Mutating an antibody Fv against a bacterial multi-ubiquitin domain-containing protein

The target, a multi-ubiquitin domain-containing protein from bacteria: MTSRDADKGFDIIVNGTNHSVPNDEVSFDQVVDIAYPSGGRGPLITYTVDFYNGAGRPPEGKLTKDQKAKIKDGTVFNVTRTDRS

The starting Fv, with heavy chain (HC) and light chain (LC) each numbered sequentially: VH: DVQLQESGPSLVKPSQTLSLTCSVTGDSVANNFGSWIRKFPGNRLEYMGYVLTKRNIFYNPSLKSRISITRDTSKNQYYLDLNSVTTEDTATYYCANNLLKYWGQGTLVTVSA VL: DIVLTQSPATLSVTPGNSVSLSCRASQSVGSFLHWYQQKSHESPRLLIKAASRRLSGIPSRFSGSGSGTDFTLSINSVETEDFGMYFCQQGYTTPYTFGGGTKLEIK

Predicted starting complex, target first:
């Protein structure tokens, strides 16, 4: 009877570490901020986001700046920051 | 119903490669964490590593140069190879998927001359 | 590596009584701490996920609590089928690690 998941979140893995997020989608910017909370933005800073085990189709690929990824528990994101300044 | 079953030799000589197969039914190995865990005598558990895709694999640093974890999506199997074994590798080996939710029954592997 | 210390190593209890098992992490794991039961000659069975989320089919007498570094598995009114080993496991960051276990045995 008892449901203890009042706001069931989704547990995703970002750069090898688990994080809880509230919605079944994450944006490029959300994932970047999780991976690099002090990383910043700028014309010489590039973020690359690969995902795996997603809830959408295809279940893996690259997440681009204007996209969201459908997620489930265990969806993996690898985020790379490149600074050419 | 998800079921995993380990298979392979129960006795391996030192310096050889320990090779195990994990057969999965009721779930796909594609886009699923295929993990290997071992339990030493004395109840110590060690997480050995996982395969998610060809490009997303983790090996415990304690085993780094000796371990290989792979999968075959057409056969729906995971594989463990552990090279250059010693008697200290004697343990019960488990496969698991879905981030350690479903486990195989385990297989005892003894490393002995 | 994150070290998980379980205490006590052995816990003797009369069926019907309640117990608490402790797991302490060497650094914060948030809520990504899991509890397993392993009976003799069986594989581990996931009981509690993410500190407090009981899996479907696990009796309600099992509950988990804690966050950060200190975690507790509670068993209210222990039944004879509950005796065995209990392990905690952190799934926060790789390599995932297990505690040394608590043996729950009949008093």
């Amino acid at each position: 009877m008892t449901s203890r998941d009042a706001d069931k979140g989704f547990d995703i893995i970002v750069n090898g570490t688990n994080h809880s997020v509230p919605n079944d989608e994450v944006s490029f910017d959300q994932v970047v901020d999780i991976a690099y909370p002090s990383g910043g933005r700028g014309p010489l800073i590039t973020y690359t986001v690969d995902f795996y085990n997603g809830a959408g189709r295809p279940p893996e690929g690259k997440l681009t700046k204007d996209q969201k990824a459908k997620i489930k528990d265990g969806t993996v994101f690898n985020v790379t920051r490149t600074d050419r300044s | 119903d998800v079921q995993l079953q380990e298979s392979g030799p129960s006795l391996v000589k030192p310096s050889q490669t320990l090779s195990l197969t994990c057969s999965v039914t009721g779930d796909s190995v594609a886009n699923n964490f295929g993990s290997w865990i071992r339990k030493f005598p004395g109840n110590r558990l060690e997480y050995m590593g996982y395969v998610l895709t060809k490009r997303n694999i983790f090996y415990n640093p304690s085993l780094k140069s000796r371990i290989s974890i792979t999968r075959d999506t057409s056969k729906n199997q995971y594989y463990l190879d552990l090279n250059s074994v010693t008697t200290e590798d004697t343990a019960t080996y488990y496969c698991a998927n879905n981030l350690l939710k479903y486990w195989g029954q385990g297989t005892l592997v003894t490393v002995s001359a | 590596d994150i070290v998980l210390t379980q205490s006590p190593a052995t816990l003797s209890v009369t069926p019907g009584n309640s117990v608490s098992l402790s797991c302490r992490a060497s650094q914060s794991v948030g809520s990504f701490l899991h509890w397993y039961q392993q009976k003799s000659h069986e594989s581990p069975r996931l009981l509690i996920k993410a500190a407090s989320r009981r899996l479907s089919g696990i009796p309600s007498r099992f509950s988990g609590s804690g966050s950060g570094t200190d975690f507790t598995l509670s068993i209210n009114s222990v039944e004879t089928e509950d005796f065995g080993m209990y392990f905690c496991q952190q799934g926060y960051t790789t390599p995932y690690t297990f505690g040394g276990g608590t043996k729950l045995e009949i008093k």

All structures here are computed, and each mutation's effect is inferred from how a model scores the interface, not from measurement.

1. The first candidate changes T to V at HC position 53 and F to N at LC position 32. Predicted binding is weaker, and the starting design remains the template. HC T53, in CDR-H2, only grazes target Y52 and E60, whereas LC F32, in CDR-L1, lies against target D11, N18 and H19. The candidate has no reliable docked arrangement. Losing the broad aromatic face is a plausible cause, but the two mutations cannot be separated.

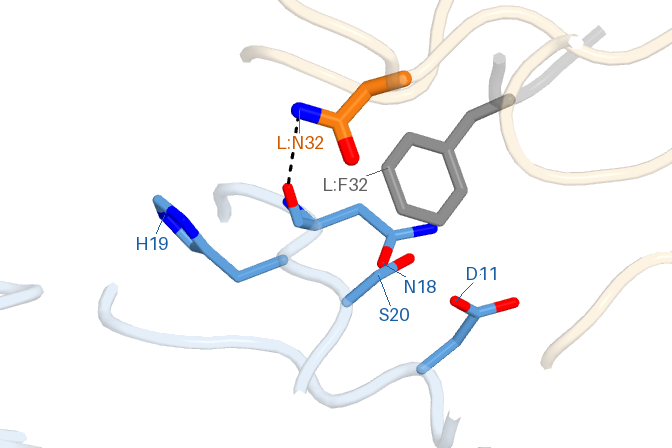
F to N at LC 32 beside target D11, N18, H19 and S20, with the old side chain gray, the new one orange and the target's residues blue. Dashes in these pictures mark polar contacts in a single prediction; some don't hold up in repeat predictions, and the text doesn't count them.

2. This candidate changes R to N at LC 53 and Y to T at LC 92. It is far inferior by the score and is set aside. In the template, LC R53 of CDR-L2 forms a salt bridge with target D11. LC Y92 of CDR-L3 rests on target T17 and makes a backbone-to-backbone hydrogen bond with N18. Both replacements are shorter, and the model can no longer place the Fv with confidence. Either could be responsible.

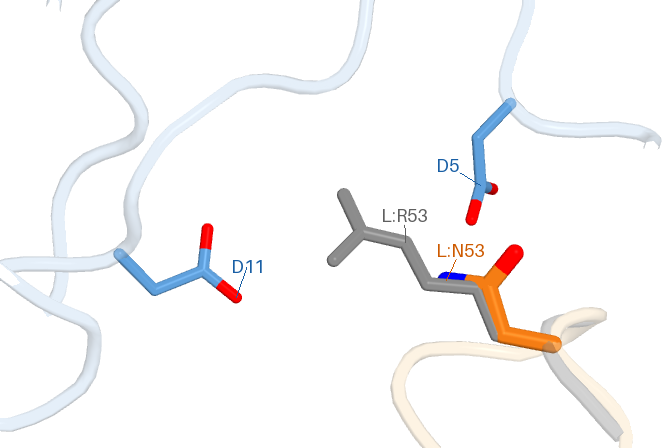
R to N at LC 53 with target D5 and D11, the candidate overlaid on the template's pose.

3. The single mutation G to V at LC 91, in CDR-L3, is predicted to strengthen binding, and this candidate becomes the template. Valine keeps the backbone hydrogen bond that glycine makes to target N18. The new contact appears elsewhere, where HC L99 settles against target D73. A branched residue restricts the backbone more than glycine does, so the benefit may come indirectly, from steadier or repositioned loops.

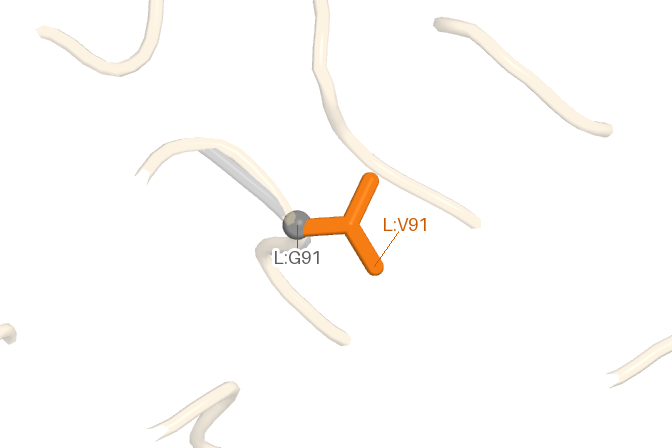
G to V at LC 91, with no target residue near enough to be drawn.

4. Changing T to K at LC 94, also in CDR-L3, is predicted to destabilize the complex greatly, so the template stands. Threonine only brushes G16, in a target loop, yet with lysine no dependable binding mode emerges. A long, charged side chain probably fits poorly here. Even a position with little contact can limit what the interface accepts.

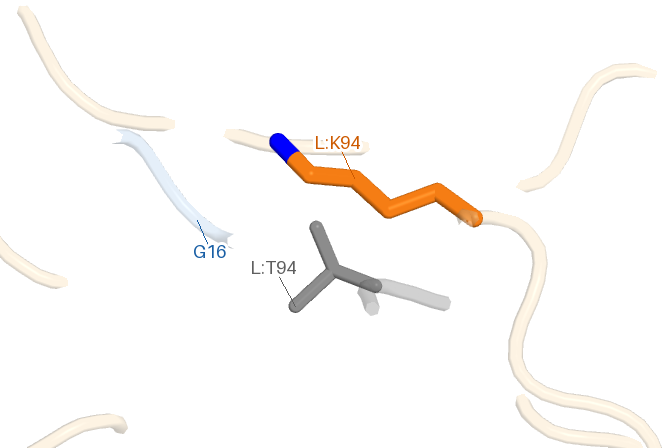
T to K at LC 94 next to target G16.

5. Four mutations come together: T to V at HC 53, N to Q at HC 56, F to N at LC 32 and T to I at LC 94. Predicted binding is much weaker, and none is kept. The candidate repeats both mutations of candidate 1, again removing the ring that covers target D11, N18 and H19. It also lengthens HC N56, which leans on target Y52, and alters the residue beside target G16. The docking is uncertain, and little can be learned about any one mutation.

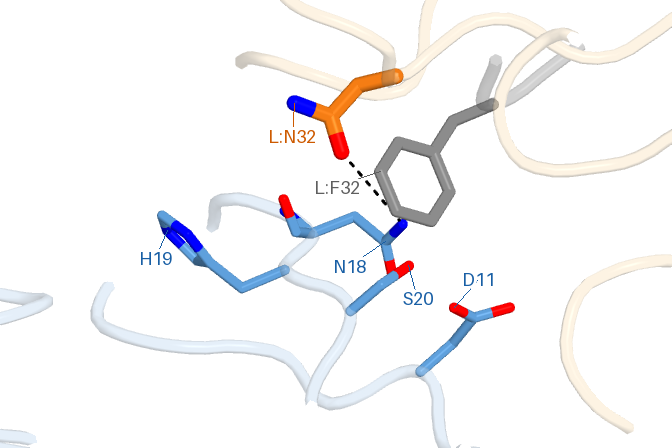
F to N at LC 32 in this candidate, with target D11, N18, H19 and S20.

6. The next candidate changes N to D at HC 31, L to F at HC 52, F to H at LC 32 and R to N at LC 53. The combination is predicted to be very harmful and is dropped. In the template, HC N31 contacts target P59, and HC L52 sits against target Y52, N53 and V76. LC R53 pairs with target D11 but also lies near the like charge of target R4. Histidine retains a ring at LC 32, though a smaller, more polar one. The model finds no convincing pose, leaving the cause unresolved.

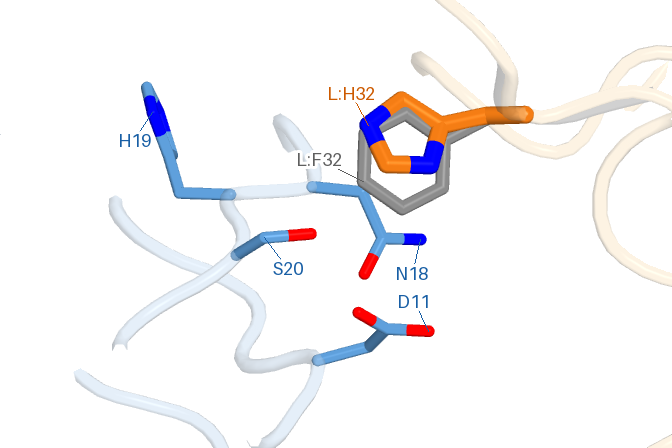
F to H at LC 32 with target D11, N18, H19 and S20, the candidate overlaid on the template's pose.

7. Here the mutations are A to S at HC 30, G to S at LC 30, and T to I at both LC 93 and LC 94. Together they are predicted to stabilize the complex, and all four enter the template. Neither position 30 touches the target consistently, before or after. LC T93 hydrogen-bonds to target T17 and the backbone of G16, while isoleucine only skims them. In exchange, LC I94 packs against G16 and makes a backbone-to-backbone hydrogen bond with it. Glycine's exposed backbone allows such a close approach, which may explain the gain, although no mutation is isolated. Candidate 5 also contains LC I94, so a poor combination need not condemn each member.

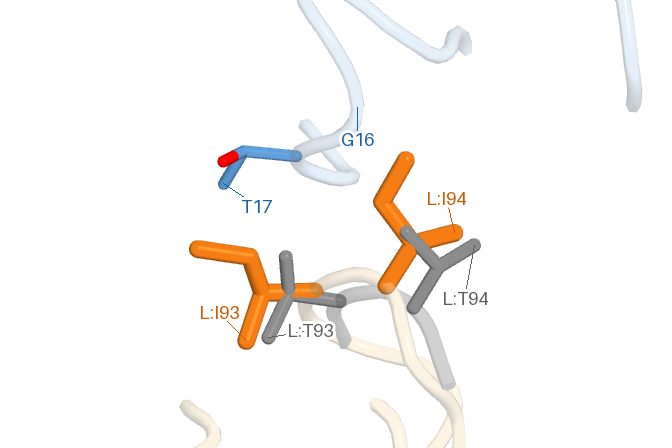
T to I at LC 93 and LC 94 alongside target G16 and T17.

8. This candidate changes R to G at HC 55, N to I at HC 56, F to S at LC 32 and Y to L at LC 92. By the score it is much inferior, and the template is retained. Two aromatic rings disappear: LC F32, which now covers target S20 as well as D11, N18 and H19, and LC Y92, which rests on target T17. The HC mutations alter a light touch on target Y52 and E60 at position 55 and firmer packing on Y52 at position 56. Disturbing both chains' footholds may be why no clear pose results.

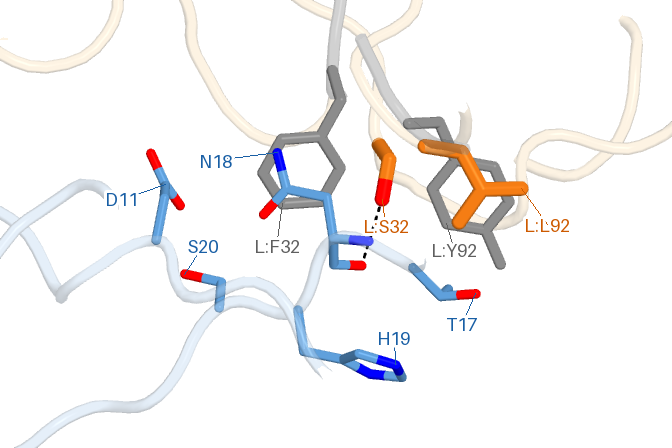
F to S at LC 32 and Y to L at LC 92, with target D11, T17, N18, H19 and S20.

9. Four HC mutations follow: N to D at 31, F to P at 33, R to A at 55 and N to P at 56. They are predicted to weaken binding sharply and are discarded. HC F33, in CDR-H1, covers a largely nonpolar patch of target I13, G74 and V76, whereas proline merely grazes target N53. HC D31 gives up target P59 for faint contacts with N53, R57 and K72. HC A55 and P56 both pack against target Y52, which apparently cannot make up for the lost CDR-H1 contacts.

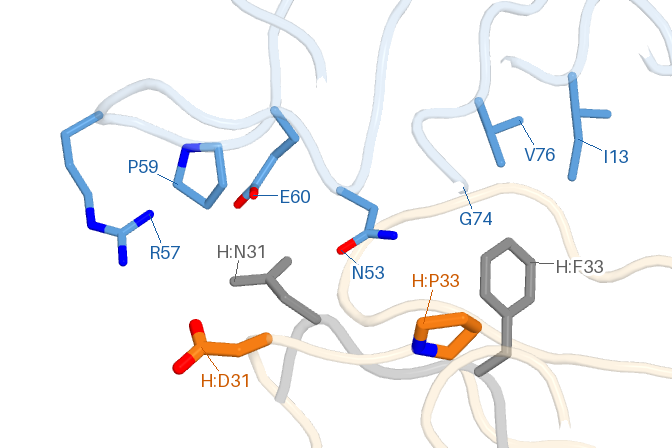
N to D at HC 31 and F to P at HC 33, with target I13, N53, R57, P59, E60, G74 and V76.

10. The candidate with K to P at HC 54 and R to H at LC 53 is superior by the score and becomes the template. HC 54 has no persistent target contact as either residue. LC H53 has none either, so the salt bridge to target D11 is evidently dispensable in this setting. These contacts do not explain the gain. Proline may stiffen CDR-H2, and in the new template its neighbor HC R55 forms a salt bridge with target E60, but neither mutation can be credited alone.

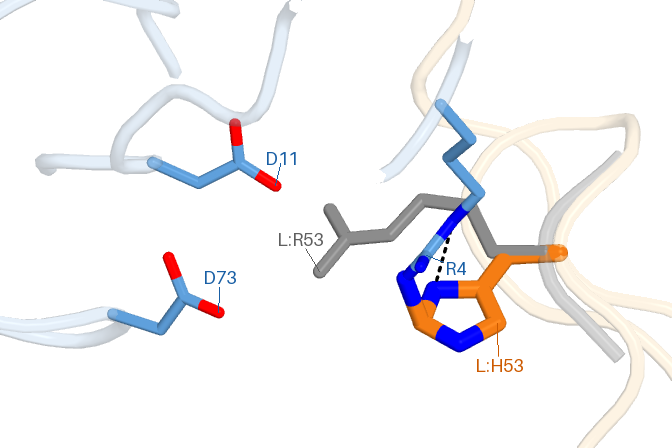
R to H at LC 53 with target R4, D11 and D73.

11. With N to P at HC 56 alone, predicted binding is far weaker, and the template stays. Proline keeps the contact with target Y52 and adds V76, but the pose shifts. HC R55 loses its salt bridge to target E60, while framework residue LC K49 gains one to target D73. Proline constrains the backbone and has no amide hydrogen to donate, so it may bend CDR-H2 unfavorably. Added contacts do not guarantee a better interface.

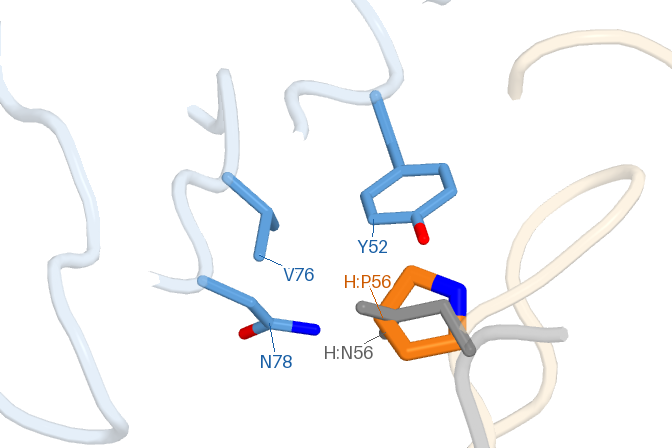
N to P at HC 56 with target Y52, V76 and N78.

12. This candidate changes N to F at HC 56, V to I at LC 29, H to R at LC 53 and Y to L at LC 92. The set is predicted to destabilize the complex severely and is not adopted. HC F56 reaches beyond target Y52 to V76 and N78. LC R53 pairs with target D7, and LC K49 with target D73. LC 29 stays out of steady contact, and LC L92 preserves tyrosine's contacts with target T17 and N18. However, LC I94 loses both its packing and its hydrogen bond at target G16, a loss that may outweigh the additions.

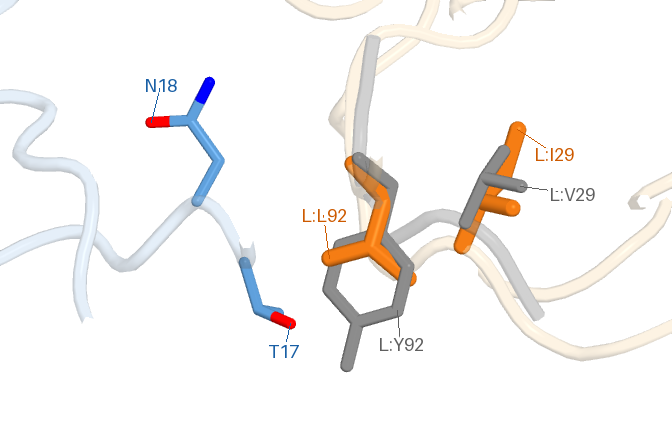
Y to L at LC 92 and V to I at LC 29, with target T17 and N18.

13. On its own, F to M at HC 33 is predicted to be very harmful, so phenylalanine stays. Its ring spans target I13, G74 and V76, and with methionine the model settles on no trustworthy pose. Methionine is also hydrophobic, but it is narrow and flexible. The patch therefore seems to need a broad, rigid surface as well as nonpolar character.

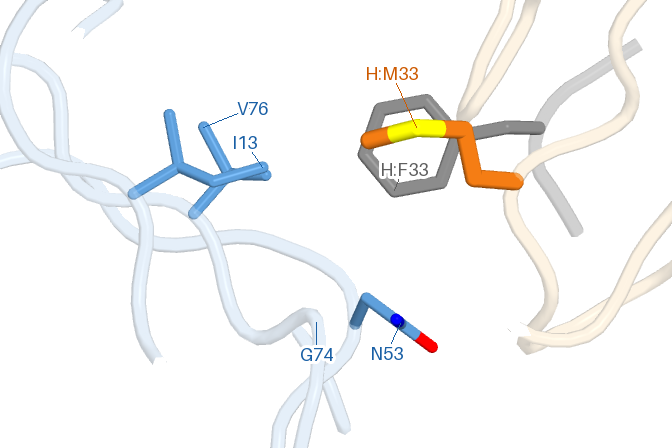
F to M at HC 33 with target I13, N53, G74 and V76.

14. The mutations here are N to R at HC 31, N to D at HC 56, F to H at LC 32 and I to T at LC 94. Predicted binding is much weaker, leaving the template unchanged. Charges replace the neutral asparagines against target P59 and Y52, the ring over target D11 and N18 to S20 becomes polar, and the isoleucine on target G16 is removed. With four contact sites altered and no reliable docking, the cause cannot be narrowed down.

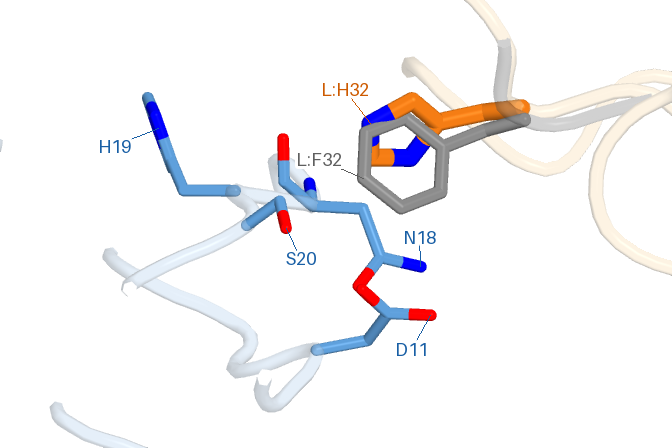
F to H at LC 32 with target D11, N18, H19 and S20, this candidate superimposed on the template's pose.

15. Combining F to M at HC 33 with N to P at HC 56 is predicted to weaken binding greatly, and neither is kept. Methionine only brushes target I13 and V76, supporting the idea that it covers this patch poorly. HC P56 still contacts target Y52, but the bridge from HC R55 to target E60 breaks again. LC K49 pairs with target D73 and LC H53 meets target K8, without rescuing the candidate.

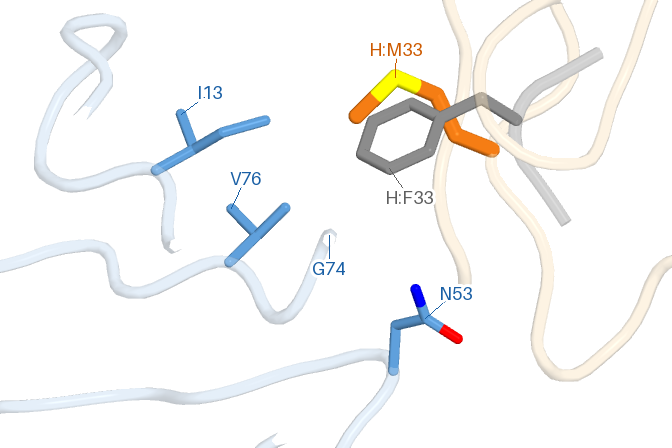
F to M at HC 33 in this candidate, with target I13, N53, G74 and V76.

16. This candidate pairs N to P at HC 56 with H to R at LC 53. It is inferior by the score, so the template holds. Proline packs against target Y52 and V76, and HC R55 again loses target E60. Unlike histidine, LC R53 forms salt bridges with target D11 and D73, and LC K49 also engages D73. The penalty is smaller than in candidate 11, which suggests that arginine partly compensates in this background.

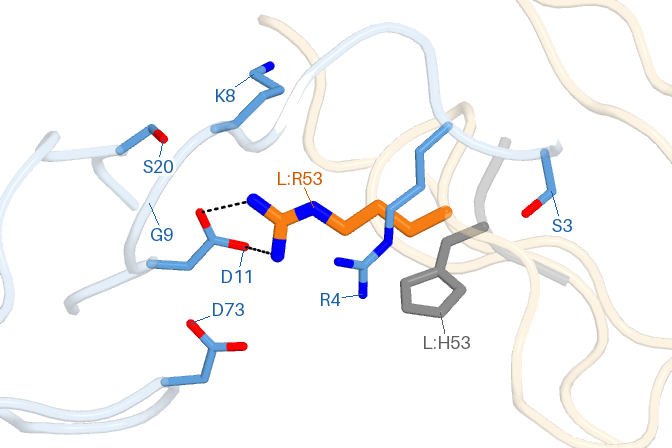
H to R at LC 53 with target S3, R4, K8, G9, D11, S20 and D73.

17. With N to D at HC 32 and N to P at HC 56, predicted binding is weaker, and the candidate is set aside. HC 32, in CDR-H1, goes from no consistent contact to a faint one with target N53. HC P56 does not keep asparagine's hold on target Y52, and the bridge from HC R55 to target E60 is lost once more. The contacts do not explain why the penalty is milder than with proline alone.

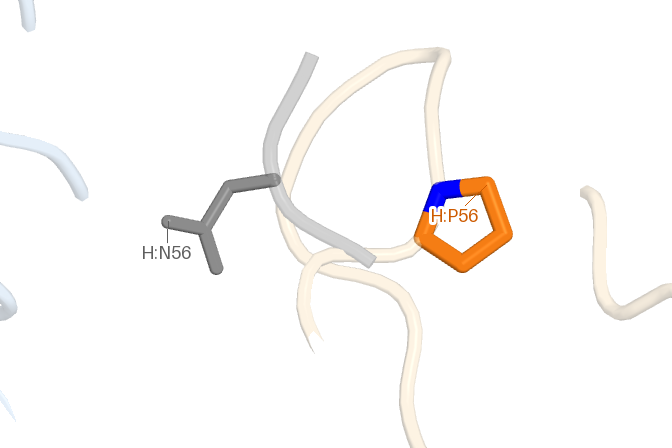
N to P at HC 56, with the template overlaid on the new pose and no target residue near enough to be drawn.

The best design overall is candidate 10. It carries A to S at HC 30, K to P at HC 54, G to S at LC 30, R to H at LC 53, G to V at LC 91, and T to I at LC 93 and 94. It is far superior to the start by the score, although the modelled interface is only moderately confident.

Its sequence: VH: DVQLQESGPSLVKPSQTLSLTCSVTGDSVSNNFGSWIRKFPGNRLEYMGYVLTPRNIFYNPSLKSRISITRDTSKNQYYLDLNSVTTEDTATYYCANNLLKYWGQGTLVTVSA VL: DIVLTQSPATLSVTPGNSVSLSCRASQSVSSFLHWYQQKSHESPRLLIKAASHRLSGIPSRFSGSGSGTDFTLSINSVETEDFGMYFCQQVYIIPYTFGGGTKLEIK

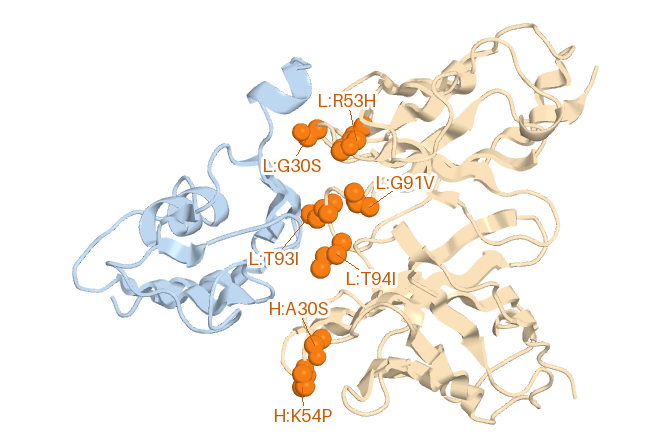
The whole final complex, with the target pale blue, the Fv pale orange and the side chains that differ from the start as orange spheres.

The predictions favor a binder that holds two areas of this target. One is the strand from T17 to S20, with neighboring G16 and D11. LC V91, Y92 and I94 grip it through backbone hydrogen bonds to target N18 and G16. Valine is preferred to glycine at LC 91, and LC 94 appears to suit a branched, uncharged residue. Phenylalanine at LC 32 covers the adjoining surface. Every candidate replacing it loses a reliable pose, though it is never mutated alone.

The other area centers on target I13, G74 and V76, where the predictions favor a broad aromatic ring at HC 33, flanked by leucines at HC 52 and 99. Around it, they support keeping neutral asparagines at HC 31 and 56, against target P59 and Y52, and arginine at HC 55 to pair with target E60.

The clearest things to avoid, each predicted to be very harmful by itself, are lysine at LC 94, methionine at HC 33 and proline at HC 56. Extra salt bridges to target D7, D11 or D73 do not make up for disturbing the main contacts in any candidate. The predictions favor preserving the aromatic packing and backbone hydrogen bonds while adjusting the loops that support them.